# Fitting a minibinder to peptide deformylase

How does a small helical protein hold on to a surface that mixes greasy side chains, exposed backbone and charges of both signs? That is the problem at this site on peptide deformylase, from a bacterium of the candidate phyla. Strands and a helix supply nonpolar surface, while the neighboring loops are largely polar.

Here is the target: MIIPIQTNPNNPILRQKAKEVKEITAEIKRLILDMEETMEKAAGVGLAAPQIGQSLRVLVAKSNDEPRTFRGQSIFARKRGPQKVRGEIIALINPEIKKFSRKKVVMEEGCLSLPKQFSLIERPAKIKVKGLTEEGEKIKIKINGLLARIIQHEIDHLDGILIIDRIK

And here is our starting binder, 81 residues long: GEEERRTLREKLRELERIAASPRSRDPVALAERLYDVIAYLRENNLSPEATKAFQKAFAFSGPAGKEALERAIEVLRELVR

The predicted pose of the binder on its target:
Amino acid sequence: MIIPIQTNPNNPILRQKAKEVKEITAEIKRLILDMEETMEKAAGVGLAAPQIGQSLRVLVAKSNDEPRTFRGQSIFARKRGPQKVRGEIIALINPEIKKFSRKKVVMEEGCLSLPKQFSLIERPAKIKVKGLTEEGEKIKIKINGLLARIIQHEIDHLDGILIIDRIK
Amino acid sequence: GEEERRTLREKLRELERIAASPRSRDPVALAERLYDVIAYLRENNLSPEATKAFQKAFAFSGPAGKEALERAIEVLRELVR
Repeated sequence: MIIPIQTNPNNPILRQKAKEVKEITAEIKRLILDMEETMEKAAGVGLAAPQIGQSLRVLVAKSNDEPRTFRGQSIFARKRGPQKVRGEIIALINPEIKKFSRKKVVMEEGCLSLPKQFSLIERPAKIKVKGLTEEGEKIKIKINGLLARIIQHEIDHLDGILIIDRIK
Repeated sequence: GEEERRTLREKLRELERIAASPRSRDPVALAERLYDVIAYLRENNLSPEATKAFQKAFAFSGPAGKEALERAIEVLRELVR
């Protein structure tokens, strides 16, 4: 289902810390599907659950390149049916950044929750992040490039942080 | 430097392959390649002109950004010539 995106920098749902997912239920899997559909409809490359009104630590992101886990696990969400979707989708539950690179990159960012706003944002170039897949597998991945920026952006949403808070 | 020019040529070739393939043009793959060029240019303090051109191409993803992308590619071609 496509769900309306929460906007306004003072919206409480966007400003509170999202709660950990304690159990991956059918409702959590439905939430992930709704987030994917909503992100695709909005032509976004990432989405956090608070942006559709759910204060839970769940994010989705698109990536053309699959990041490699330490144990060779796939982190792309399951395919729905037989066709391939360009720009595979990654879903992470309870994501936590374990390490930030010292090197940083400045890049322009927008946000679906802050329409028509684009700001230059400095972020670590690489991250190490852990979390759960929608199947409940524990994963740890090293991410660089655009995906690292997307994941950091979406984790900020889980902590009630918007890009306007990071403008220099 | 010569190594920086070689690296930028490699990035340009990769970007040109994606840009020249209309049937398989992937907005995510394009965004990733643009990001990679911008990050490299900024990290090495290379060409503010090329950096600005690529930032415009990155900001205007999809069909609306086609002109910005073509200009960014031309600026990069001149830089690595």

Every structure and every change in binding we discuss comes from computation, with no laboratory measurement behind it. Each mutant is built on the best design so far, the working design, and compared with it.

## The polar loop and the nonpolar patch

We begin with A to I at position 29 and E to V at position 32, in the binder's second helix. A29 rests against the target's N64. E32 hydrogen-bonds to the target's S63 and N64 backbone and lies against L146, close to the like charge of D65.

Computed binding goes down sharply. The mutant cannot be placed reliably on the target, so we have no new contacts to read. Losing the glutamate's hydrogen bonds is a plausible cause, but the edits cannot be separated.

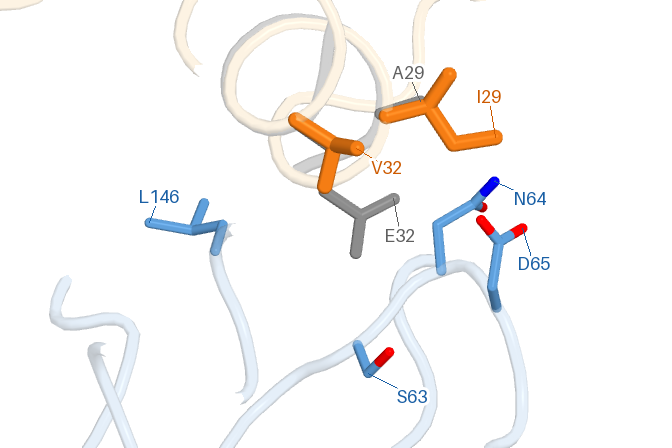
A to I at 29 and E to V at 32, overlaid on the earlier pose near target N64 and D65, with old side chains gray, new ones orange and target residues blue. Each close-up shows one of several predicted models, with close polar atoms joined by dashes; the description keeps to bonds found in a majority of the models.

Next is F to R at position 58, in the third helix, where the phenylalanine lies against the target's M107 and L146. This mutant is predicted to bind much more weakly. Again no trustworthy pose emerges; presumably a charged side chain is a poor partner for this greasy patch.

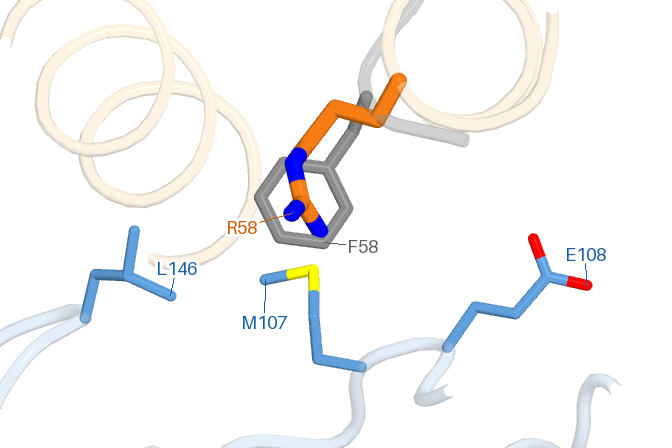
F to R at 58, overlaid on the earlier pose beside target M107 and L146.

## The strand edge

Now take R to Q at position 42, in the second helix. The arginine touches the target's V106 and hydrogen-bonds to its backbone.

Computed binding goes up by a large margin, and this becomes the working design. Glutamine keeps both interactions, and the binder's Q55 now bonds to the V106 backbone too, although the salt bridge from binder E43 to target K103 disappears. A shorter, neutral side chain may sit more comfortably on a strand that carries lysines nearby.

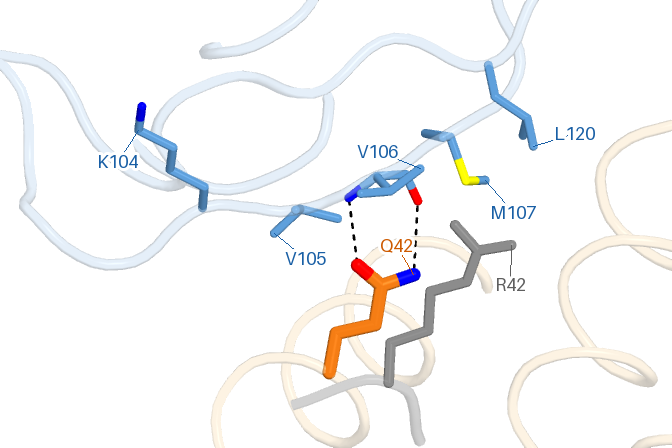
R to Q at 42, beside target V105, V106 and M107.

We then pair Q to Y at position 42 with F to V at position 58. Q42 holds the target's V106 backbone, and F58 covers M107 and L146.

The pair is predicted to bind far more weakly. Tyrosine lies along the target's K104, V105 and V106 without the backbone bond, and valine only grazes M107. Either loss could be responsible.

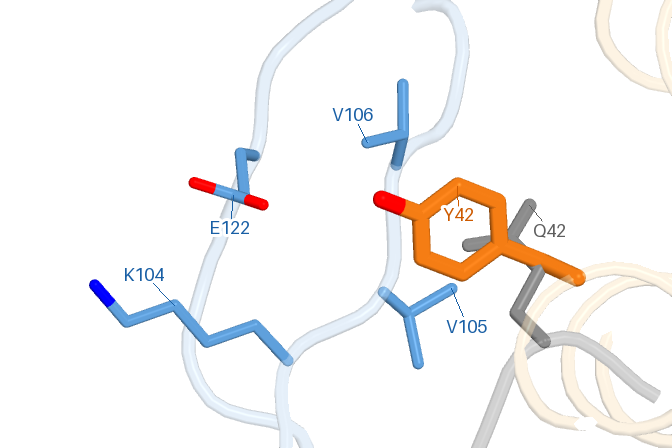
Q to Y at 42, beside target K104, V105 and V106.

## The ends of the second helix

Near the start of this helix, we try V to L at position 28, where valine sits against the target's K62 and S63.

Computed binding goes up, and we carry the leucine forward. It touches the same residues, while binder E32 gains a hydrogen bond to N64, binder E43 gains a backbone bond to K103, and binder F58 loses touch with L146. Perhaps the longer side chain seats the helix a little differently.

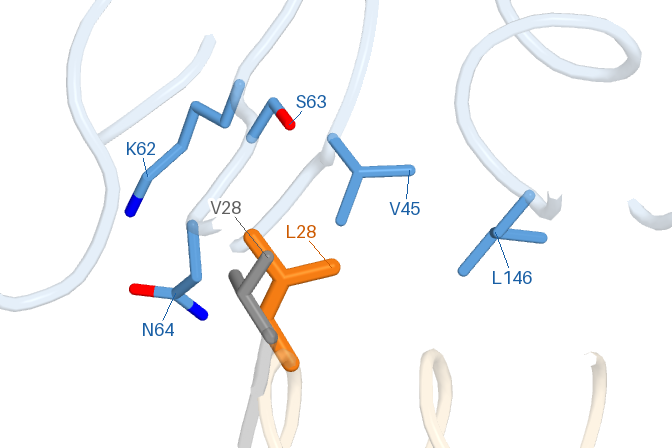
V to L at 28, near target V45, K62 and S63.

Toward the other end comes Q to W at position 42. The glutamine now touches the target's V105 as well as V106, and retains its backbone bond.

Down goes computed binding, and steeply. Tryptophan touches both valines but makes no hydrogen bond. As with tyrosine, an aromatic ring seems unable to replace a flexible donor that reaches the strand's backbone.

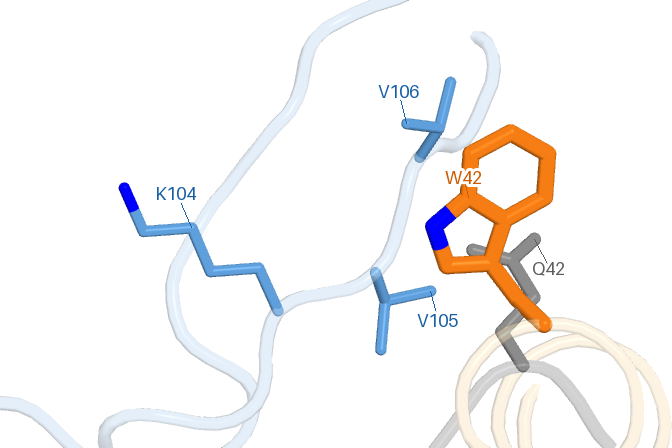
Q to W at 42, beside target K104, V105 and V106.

## The middle of the second helix

Consider R to Y at position 33, where arginine forms a salt bridge with the target's D65. The mutant is predicted to bind much more weakly. Tyrosine finds no lasting partner, and the binder's D26 and E43 lose interactions too. The missing charge pair is the likeliest explanation.

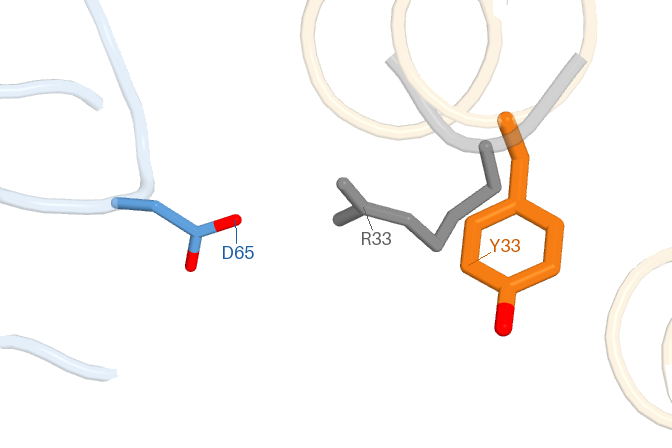
R to Y at 33, near target D65.

What about Y to W at position 35? The tyrosine nestles among the target's V105, M107, G145, L146 and R149, and hydrogen-bonds to that arginine.

Computed binding goes down. Tryptophan keeps the nonpolar neighbors and adds A125, but loses R149. This suggests that the tyrosine hydroxyl is worth more here than a larger ring.

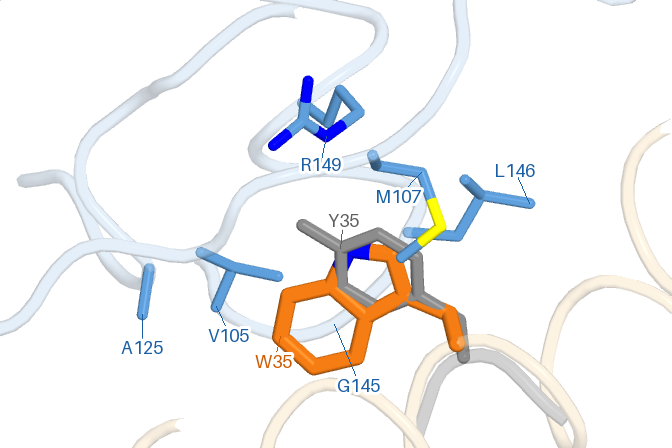
Y to W at 35, among target V105, M107, A125, L146 and R149.

## The rim of the site

The next mutant combines D to N at position 26 with E to F at position 43. D26, in a binder loop, hydrogen-bonds to the target's N64 and touches R86. E43 touches the target's K103 and A125, with a backbone bond to K103.

Together they are predicted to bind more weakly. Asparagine only brushes its partners, and phenylalanine adds V105 but loses the backbone bond. The extra nonpolar contact apparently fails to repay the polar losses, though we cannot divide the blame.

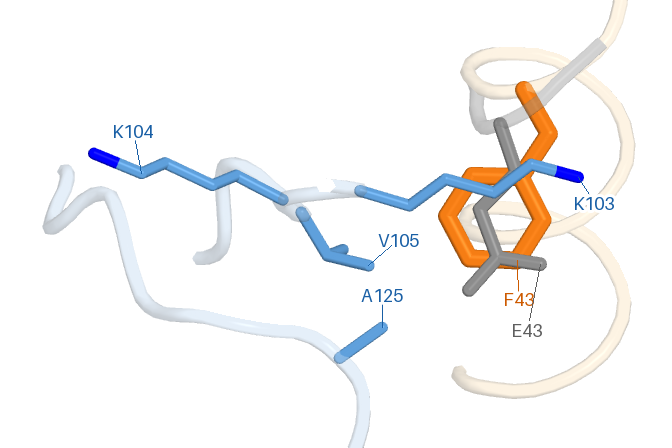
E to F at 43, beside target K103, V105 and A125.

We follow with I to K at position 38 and E to Y at position 43. I38 leans on the target's M107, and E43 again meets K103 and A125.

There is a large drop in computed binding. Lysine still touches M107 and bonds to the V106 backbone, while binder Q55 loses its bond there. Tyrosine keeps the glutamate's neighbors without the bond to K103. Putting a charge beside methionine may be costly, but neither edit is tested alone.

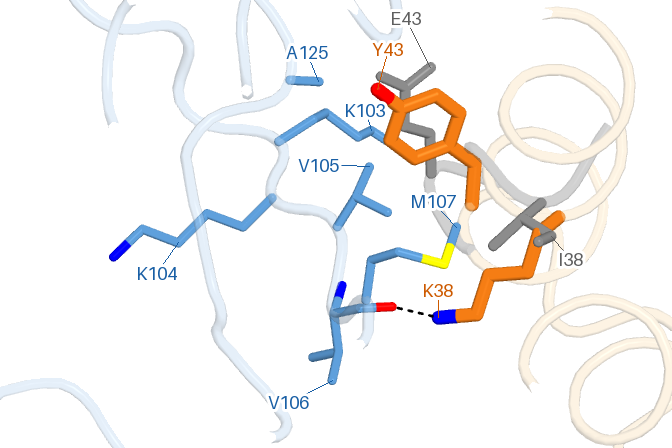
I to K at 38 and E to Y at 43, along target K103 to M107.

## The third helix

Here we make Q to I at position 55, whose glutamine hydrogen-bonds to the target's V106 backbone. Computed binding is essentially unchanged, so the working design keeps Q55. Isoleucine makes only glancing contact with V106 and M107, which suggests that this particular hydrogen bond is dispensable.

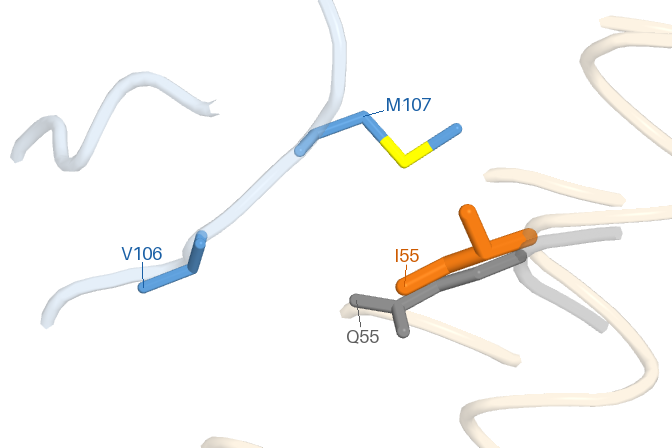
Q to I at 55, near target V106 and M107.

Then come L to I at position 34 and F to Y at position 58. L34, in the second helix, has no persistent contact with the target, and F58 rests on M107.

This mutant is predicted to bind more tightly and becomes the working design. I34 stays clear of the target, Y58 still rests on M107, and the binder's R23 gains a hydrogen bond to N64. These contacts do not reveal which edit helps, or why.

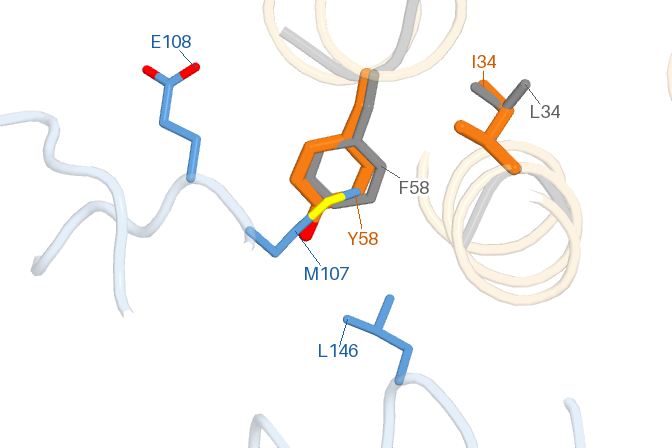
L to I at 34 and F to Y at 58, with target M107, E108 and L146.

## Around the target's aspartate

Now try E to K at position 32. The glutamate hydrogen-bonds to both side chain and backbone of the target's N64 and touches L146, with the negative D65 close by.

Computed binding goes down a long way. Lysine does pair with D65, but it gives up N64 and L146, and the binder's R33 loses its own bridge to D65. The binder's R23 and Y35 also lose hydrogen bonds. The new charge pair seems to displace a more valuable network.

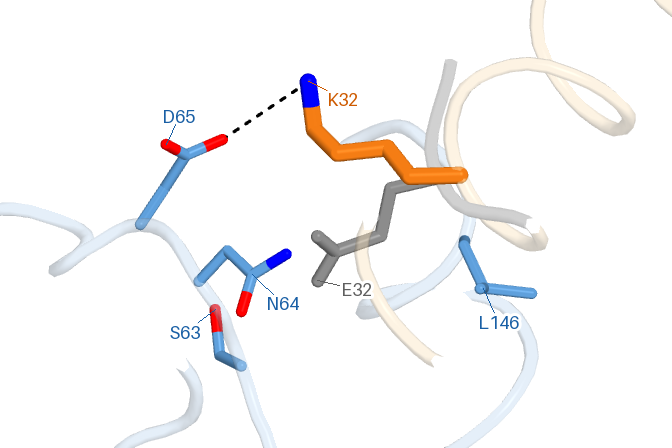
E to K at 32, near target N64, D65 and L146.

Another option is E to S at position 32, replacing that same partner of N64 and L146. The prediction is weaker binding. Serine hydrogen-bonds to N64 but misses its backbone and L146, and binder R23 lets go of N64. Glutamate's reach probably outweighs its repulsion from D65.

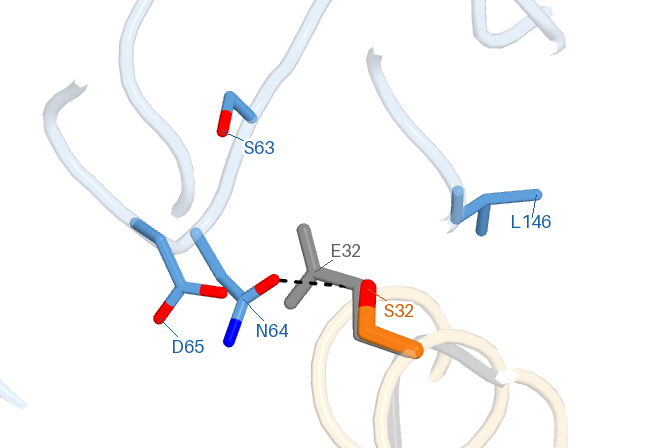
E to S at 32, near target N64, D65 and L146.

Next door is R to M at position 33, the arginine that pairs with the target's D65. With methionine, the binder is predicted to bind far more weakly. The new side chain makes no stable contact, and binder R23 and Y35 lose their hydrogen bonds. Together with the tyrosine result, this points to a need for positive charge.

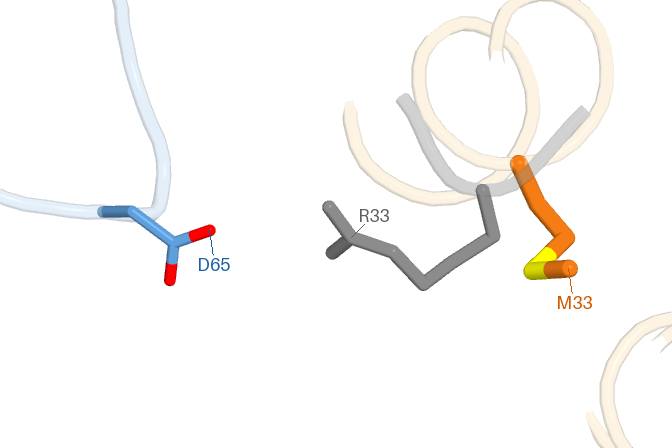
R to M at 33, near target D65.

## What this surface asks for

The best design overall carries L28, I34, Q42 and Y58. It has a confidently modelled interface and is predicted to bind much more tightly than the start.

Its sequence is: GEEERRTLREKLRELERIAASPRSRDPLALAERIYDVIAYLQENNLSPEATKAFQKAYAFSGPAGKEALERAIEVLRELVR

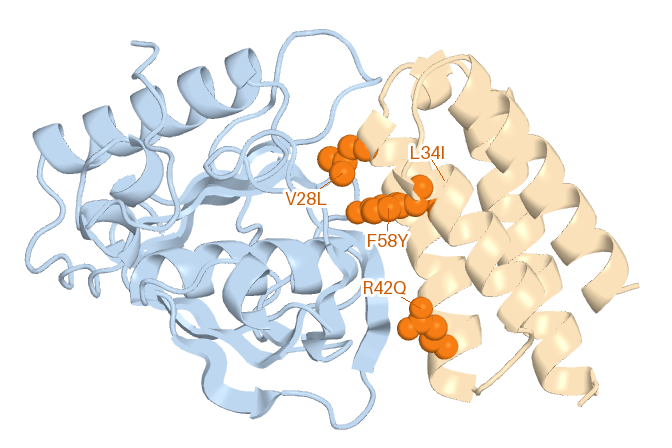
The final complex, with the target pale blue, the binder pale orange and side chains that differ from the start as orange spheres.

The predictions favor a second helix that matches each part of the site. At the target's loop, they favor binder L28 against K62 and S63, E32 bonding to N64, and a positive R33 opposite D65. In the middle, they favor Y35, whose ring meets nonpolar residues while its hydroxyl can reach R149. Along the strand, they favor the neutral Q42 bonding to the V106 backbone. Less certainly, they support I38 and an aromatic residue at 58 against M107, and E43 beside K103. Position 55 appears more forgiving.

The edits they discourage are an aromatic ring at 42, a larger ring at 35, a positive charge at 58, a neutral residue at 33, and shortening or reversing the charge of E32.